User: Which surface of the bacterial target Stathmin-1-A does this nanobody cover?

Target sequence: MEIIYPPLVEQGIKYYSETENEPVDKGEFYRAMVDKKLITETGLPTEHAIEQGFVKDYYEKQNLSFEEFLDIYPIFQKYDADLFKFIDGFWEIPVDLKIELMEMLETDQLDYDDEQQINIYLEDR

Starting nanobody: QVKLEESGGGLVQAGRSLRLSCAASEHLSNFLQVGWFRQAPGKERESVAVINNVLDKTSYADSVKGRFTISRDNAKKTLYLQMNSLKPEDTAVYYCAAPRLLDSKGFSWGQGTQVTVSS

This is the structural model for those sequences.
Amino acid sequence: MEIIYPPLVEQGIKYYSETENEPVDKGEFYRAMVDKKLITETGLPTEHAIEQGFVKDYYEKQNLSFEEFLDIYPIFQKYDADLFKFIDGFWEIPVDLKIELMEMLETDQLDYDDEQQINIYLEDR
Amino acid sequence: QVKLEESGGGLVQAGRSLRLSCAASEHLSNFLQVGWFRQAPGKERESVAVINNVLDKTSYADSVKGRFTISRDNAKKTLYLQMNSLKPEDTAVYYCAAPRLLDSKGFSWGQGTQVTVSS
């Protein structure tokens, strides 16, 4: 029987496993995260978790500085800053970079943090 | 973002004690976990003591178990490491670190504080 766990649960387990000598039951970890109101029963961040600071707020406000933008999406630190254009209060990437990022998502070669940043950035773009 | 600043290191004789402090810019209960790590010259960084806020569990490396105690003061936004019965092999730079659930950089690290234990 294979159980597919939400990405946030797998991320939490990854951090636990990197610092702990004992394995953890994924189902127990999932339930603990739900009980702590870190995620919903479907594995999405709760408003409580964002408000308390357990989960980074990916809310992209209008008129962020470039430094503030990169704090939301650190994956973009590896790219030339000249690629980013400030349009109508938001930092935008060129079409070529968007295509590159979509290809990286399709090949599943990103770590969890990078994948989440790209998915969130592209969601409404 | 979050700032972490370690202090309390120094030169100490084997068998003595030190207490390290880590001042944070946010409440330590706001992170998935908080912990102390160390790195000796030419060696990989290793976990020393960690508090996991999901499981409400505290863990120690086998090499420090019974000698070191991690604690926190949420009101002061400070994490502590009480190090008793120090040994020369405890010599390292000690870092505090705290990941969030969706931290795109992984761990937020302090600058480190040197602990040197002489025999």

Reply: It covers the target's helix bearing L8, Y15, Y16 and T19, a helical patch around F29 and K36, and the loop from G53 to Y58. Numbering runs sequentially along each chain, without an antibody scheme. All structures and binding effects here are inferred by computation, not observed.

User: What does D103N do in the binder's CDR3?

Reply: It is predicted to weaken binding. The aspartate only grazes the target's Q11, Y15 and D113, and the variant with neutral asparagine cannot be placed reliably. Such faint contacts do not explain the result, and the starting design remains the baseline.

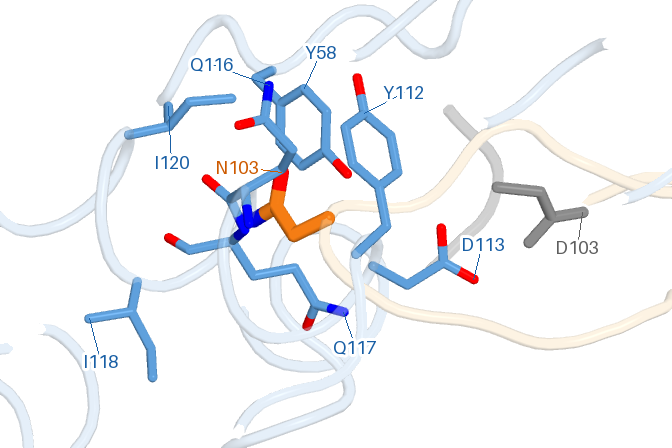
D103N laid onto the earlier design's pose near target Y58, Y112 and D113, with the old side chain gray, the new one orange and target residues blue. Here and below, any dashes link polar atoms that lie close in one sampled model; the text counts only contacts that most of the models share.

User: How about F107W, also in CDR3?

Reply: That brings a predicted gain and becomes the baseline. Phenylalanine rests against the target's Y15. Tryptophan keeps that contact, reaches T19 and hydrogen-bonds to E18. Its larger ring and NH donor probably suit a helix face that mixes aromatic and polar groups.

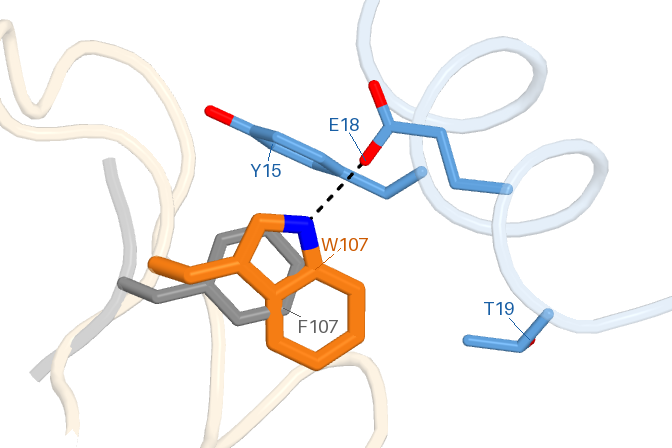
F107W with target Y15, E18 and T19.

User: And L32R+V50I, in CDR1 and CDR2?

Reply: Predicted binding is far weaker, so both are dropped. In the baseline, binder L32 lightly touches target G12, Y15, L38 and F54, while binder V50 lies against target T19. The variant has no dependable pose. A charge in the largely nonpolar surroundings of position 32 may be costly, but the replacements cannot be judged separately.

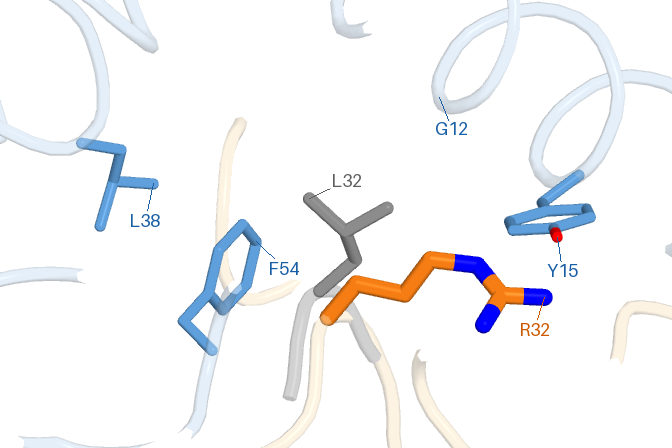
L32R with target G12, Y15, L38 and F54.

User: What happens with S104T in CDR3?

Reply: It ranks about the same, and the baseline stands. Threonine, with its extra methyl, turns a glancing touch on target P74 into packing, and binder K57 gains a salt bridge to target E22. Added contacts evidently need not add up to a benefit.

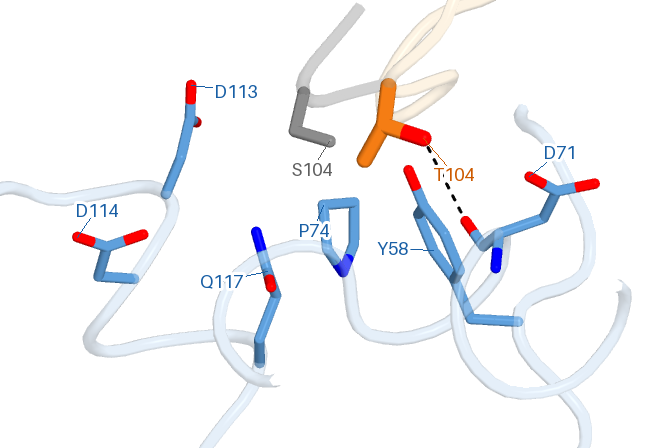
S104T with target Y58, D71 and P74.

User: What about P99R, in the same loop?

Reply: This is expected to enhance affinity, and it joins F107W in the baseline. Like proline, arginine lies against the target's Y15, but it also forms a salt bridge with E18. Binder L32 and N52 gain packing, while binder contacts from F37 to target T19 and from K57 and S59 to target E20 are lost. A long, positively charged side chain plausibly fits because it can cover the ring and reach the nearby acid.

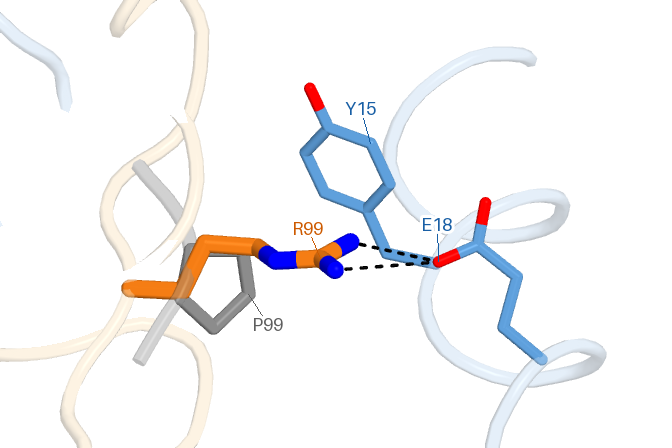
P99R with target Y15 and E18.

User: How does N30G fare in CDR1?

Reply: Predicted binding is essentially unchanged, so it is not adopted. Asparagine packs against target Q52 and hydrogen-bonds to its backbone. Glycine gives up both but retains the main-chain hydrogen bond to target F54, suggesting that the side chain is dispensable.

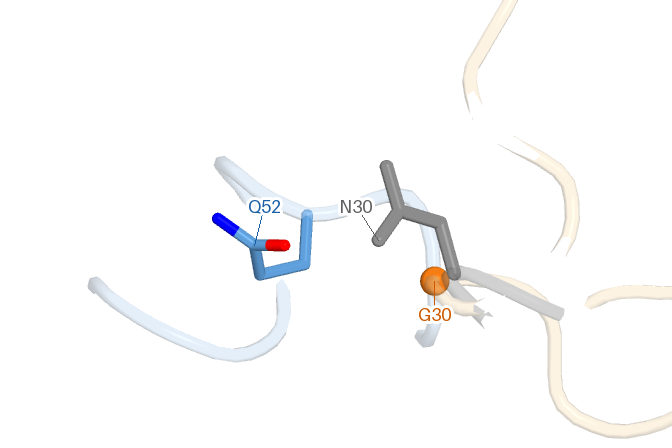
N30G with target Q52.

User: And R100F in CDR3?

Reply: It ranks worse and is set aside. Arginine hydrogen-bonds to the backbone of target G53 and lies against G53 and K56, whereas phenylalanine keeps only the G53 packing. Binder N30 also loses its main-chain bond to target F54. This loop's exposed backbone seems to favor a donor, which the ring lacks.

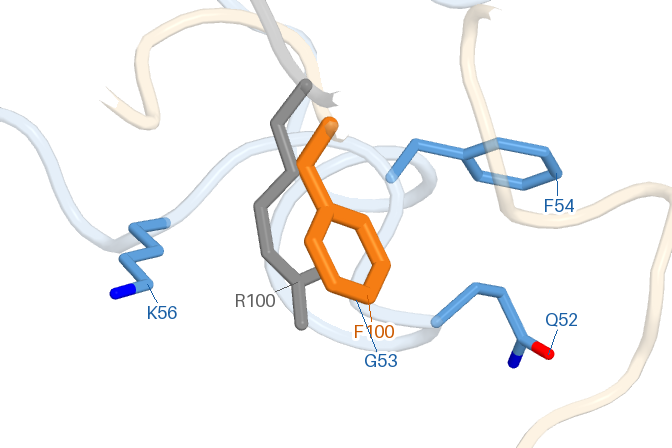
R100F with target Q52, G53, F54 and K56.

User: What does N30M do?

Reply: The result is a large predicted loss, and asparagine stays. Methionine preserves the packing on target Q52 and the main-chain bond to target F54, but not the bond to Q52's backbone. Glycine lacks that bond too at no apparent cost, so the longer side chain may be the trouble, though the contacts do not show how.

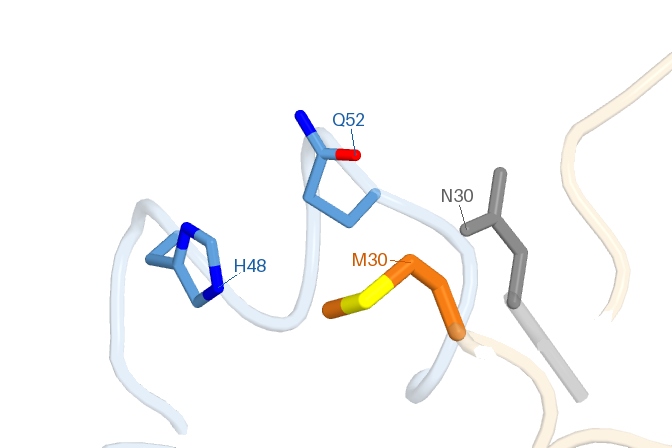
N30M with target H48 and Q52.

User: How about N52P+L102I, in CDR2 and CDR3?

Reply: The pair is expected to reduce affinity and is not kept. Proline touches target Y16 just as asparagine does. Isoleucine retains leucine's contacts with target L8 and V55, but loses the Y58 packing and the main-chain hydrogen bonds to Q11 and Y58. Binder D56 also loses its salt bridge to target K36. Either replacement could be responsible, since both restrict the local backbone.

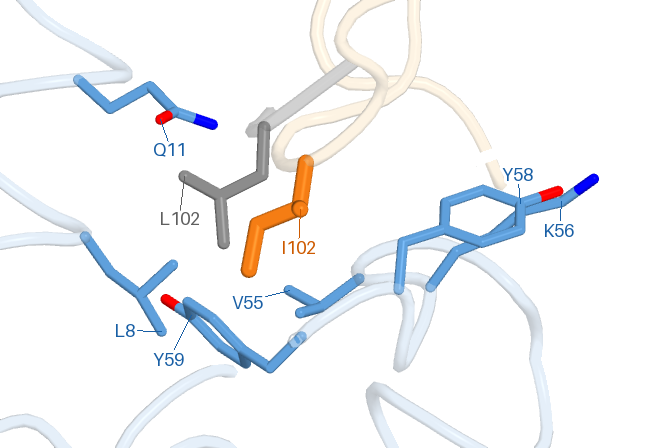
L102I with target L8, Q11, V55 and Y58.

User: And R100L?

Reply: It is predicted to weaken binding greatly, so arginine remains. Leucine settles against target F54, giving up the G53 hydrogen bond and the packing on G53 and K56. Binder N30 again loses its main-chain bond to target F54. As with phenylalanine, nonpolar contact appears to be a poor substitute for arginine's reach and hydrogen bonding.

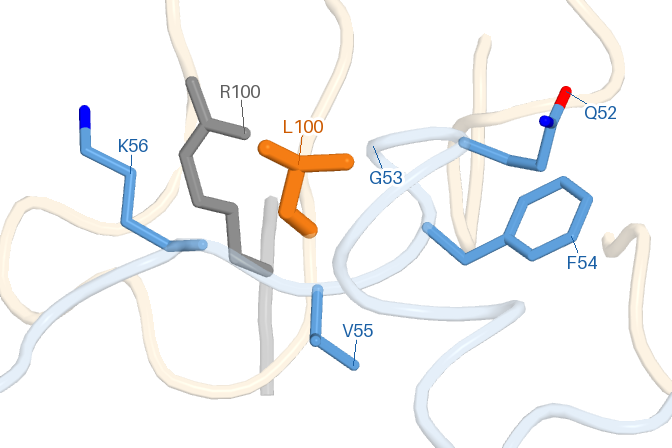
R100L with target G53, F54, V55 and K56.

User: What comes of N30Y+N52L?

Reply: This variant ranks far worse and is discarded. Tyrosine still packs and hydrogen-bonds at target Q52, and leucine adds target F29 to the existing Y16 contact. However, binder Q33 loses its hold on target Y15, and binder V50 leaves target T19. Bulk at position 30 would fit the methionine result, but leucine may contribute too.

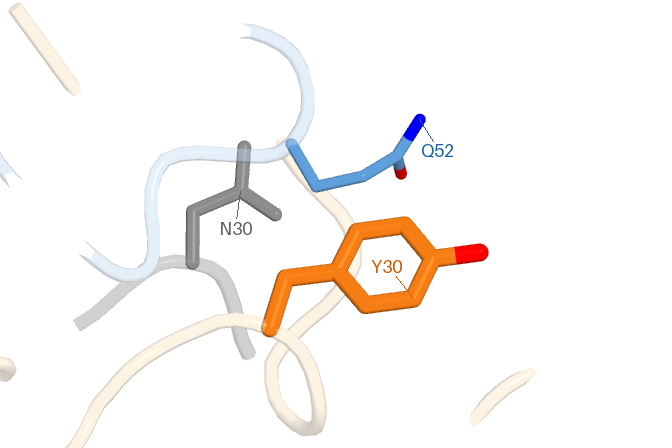
N30Y with target Q52.

User: What about S104A?

Reply: There is no appreciable predicted change, and the baseline holds. Serine just brushes target Y58, while alanine packs against it and forms a hydrogen bond through its own main chain. Together with the threonine result, this suggests that the position accepts various small side chains and needs no hydroxyl.

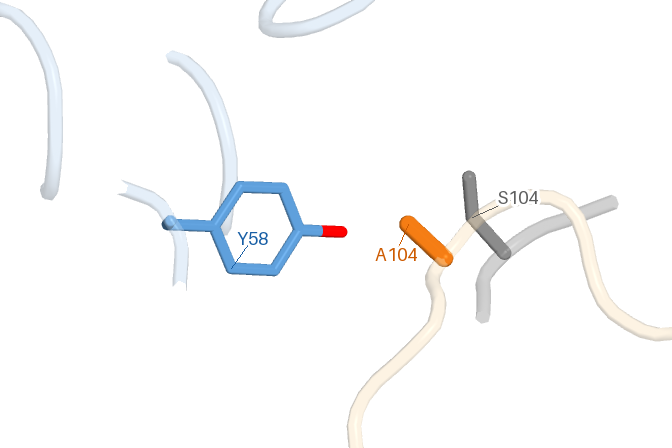
S104A with target Y58.

User: How does L101V do in CDR3?

Reply: Predicted binding is weaker, so leucine is retained. It nestles among target L8, Q11, Y15, F54 and V55, with backbone hydrogen bonds to F54 and K56. Valine loses Y15, V55 and the K56 bond, probably because it is too short to span the space between the target's helix and loop.

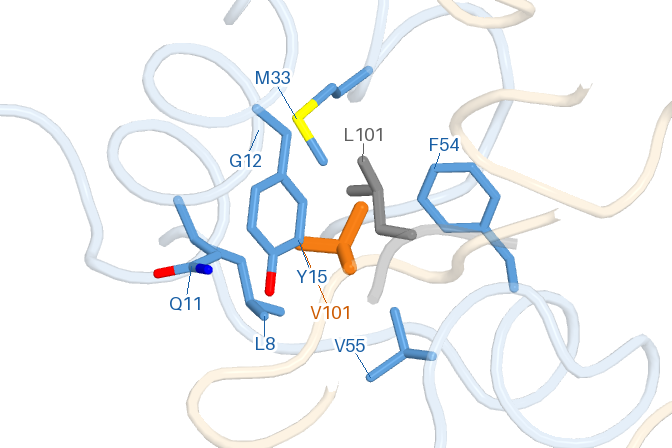
L101V with target L8, Q11, Y15, F54 and V55.

User: And D103W?

Reply: It gives a predicted loss and is not carried forward. Aspartate now lies against target K56. Tryptophan keeps that contact and adds Y58, but binder R100 loses its packing on target G53, and binder L101 comes away from target Y15. Both replacements tried here remove a negative charge, which may matter, and this ring may also displace its neighbors.

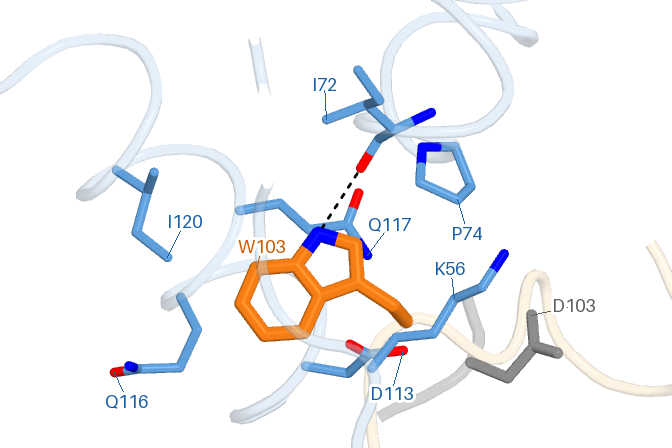
D103W with target K56, I72, P74 and D113.

User: What does D56T do in CDR2?

Reply: It ranks worse, leaving aspartate in place. The binder's D56 forms a salt bridge with the target's K36, which neutral threonine hardly reaches. Losing that charge pair is the likely cause.

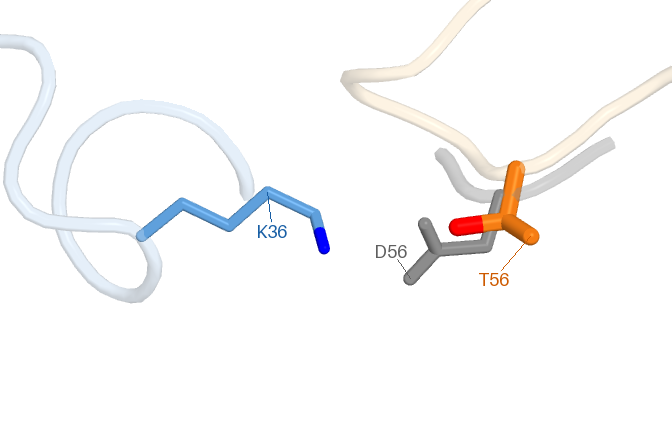
D56T with target K36.

User: How about K105H in CDR3?

Reply: Predicted affinity stays about level, and lysine is kept. Its salt bridge to target D71 gives way to histidine's faint contacts with D71 and P74. This charge pair therefore seems to matter less than the one at target K36.

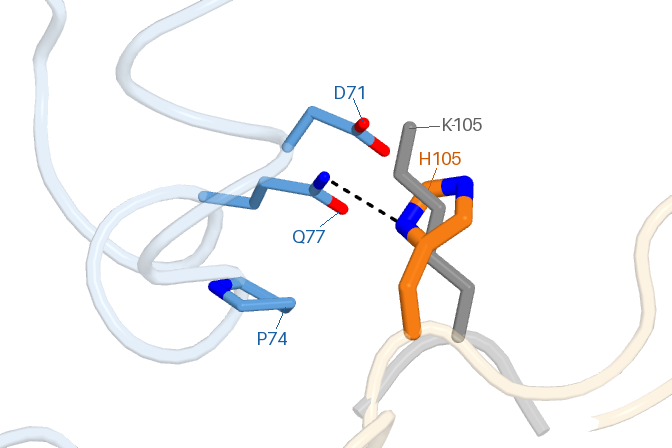
K105H with target D71, P74 and Q77.

User: And N30S+L102F?

Reply: Together they are predicted to weaken binding, and neither is adopted. Serine keeps the packing on target Q52 and the main-chain bond to target F54, but loses the bond to Q52's backbone. Phenylalanine keeps leucine's packing partners and adds target Q11, yet loses the main-chain bond to target Y58. Since glycine is tolerated at position 30, the ring is the likelier cause, though no variant isolates it.

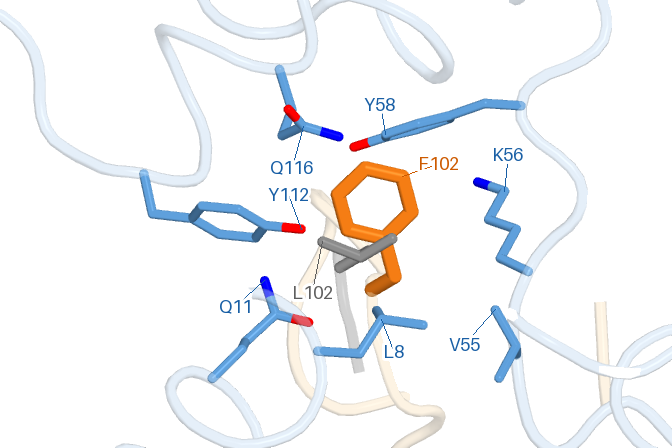
L102F with target L8, Q11, V55 and Y58.

User: What happens with L32F+Q33D in CDR1?

Reply: Predicted binding is stronger, and both enter the baseline. Leucine contacts target Y15 and F54, whereas phenylalanine lies against G12, Y15 and F29. Aspartate only skims target Y15, surrendering glutamine's packing there and its hydrogen bonds to the Y15 backbone and T19. Binder R99 now bonds to that backbone instead. The ring may fill this aromatic patch better while the shorter aspartate makes room for arginine, but the credit belongs to the pair.

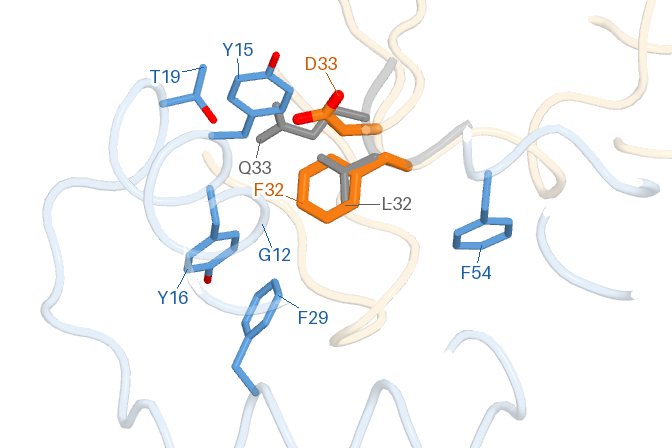
L32F+Q33D with target G12, Y15, Y16, T19, F29 and F54.

User: Which design is best overall?

Reply: The one carrying L32F+Q33D+P99R+F107W ranks far better than the start, and its interface is predicted with confidence.

Its sequence: QVKLEESGGGLVQAGRSLRLSCAASEHLSNFFDVGWFRQAPGKERESVAVINNVLDKTSYADSVKGRFTISRDNAKKTLYLQMNSLKPEDTAVYYCAARRLLDSKGWSWGQGTQVTVSS

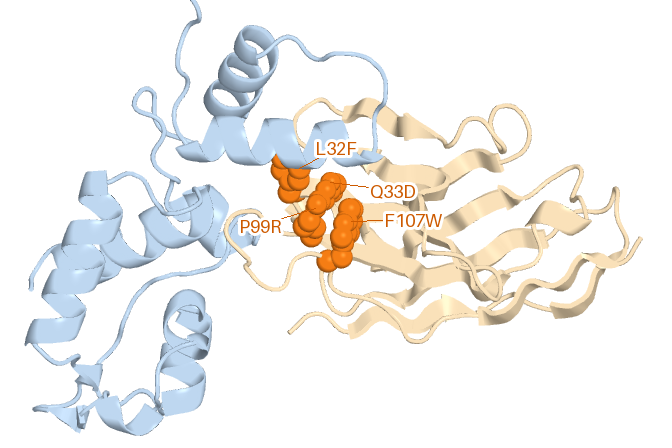
The whole final complex, with the target pale blue, the binder pale orange and side chains that differ from the start as orange spheres.

User: What does this target want from a binder?

Reply: The predictions favor covering the target's Y15 while gripping its G53 to Y58 loop. Around Y15, that means arginine at binder position 99, which also pairs with target E18, and phenylalanine at 32 together with aspartate at 33. Tryptophan at 107 is favored too, although its contacts are not evident in the final model.

Along the target's loop, they favor binder R100 as a hydrogen-bond donor, leucine at 101 and probably 102 for nonpolar packing, and aspartate at 103. In CDR2, binder D56 supplies the charge partner for target K36, while binder V54 and L55, never varied, cover the patch around target F29.

Binder positions 104 and 105 look tolerant, and 30 accepts glycine. The predictions argue against bulk at 30, nonpolar replacements at 100, a shorter side chain at 101, removing the acids at 56 or 103, and probably a charge at 32.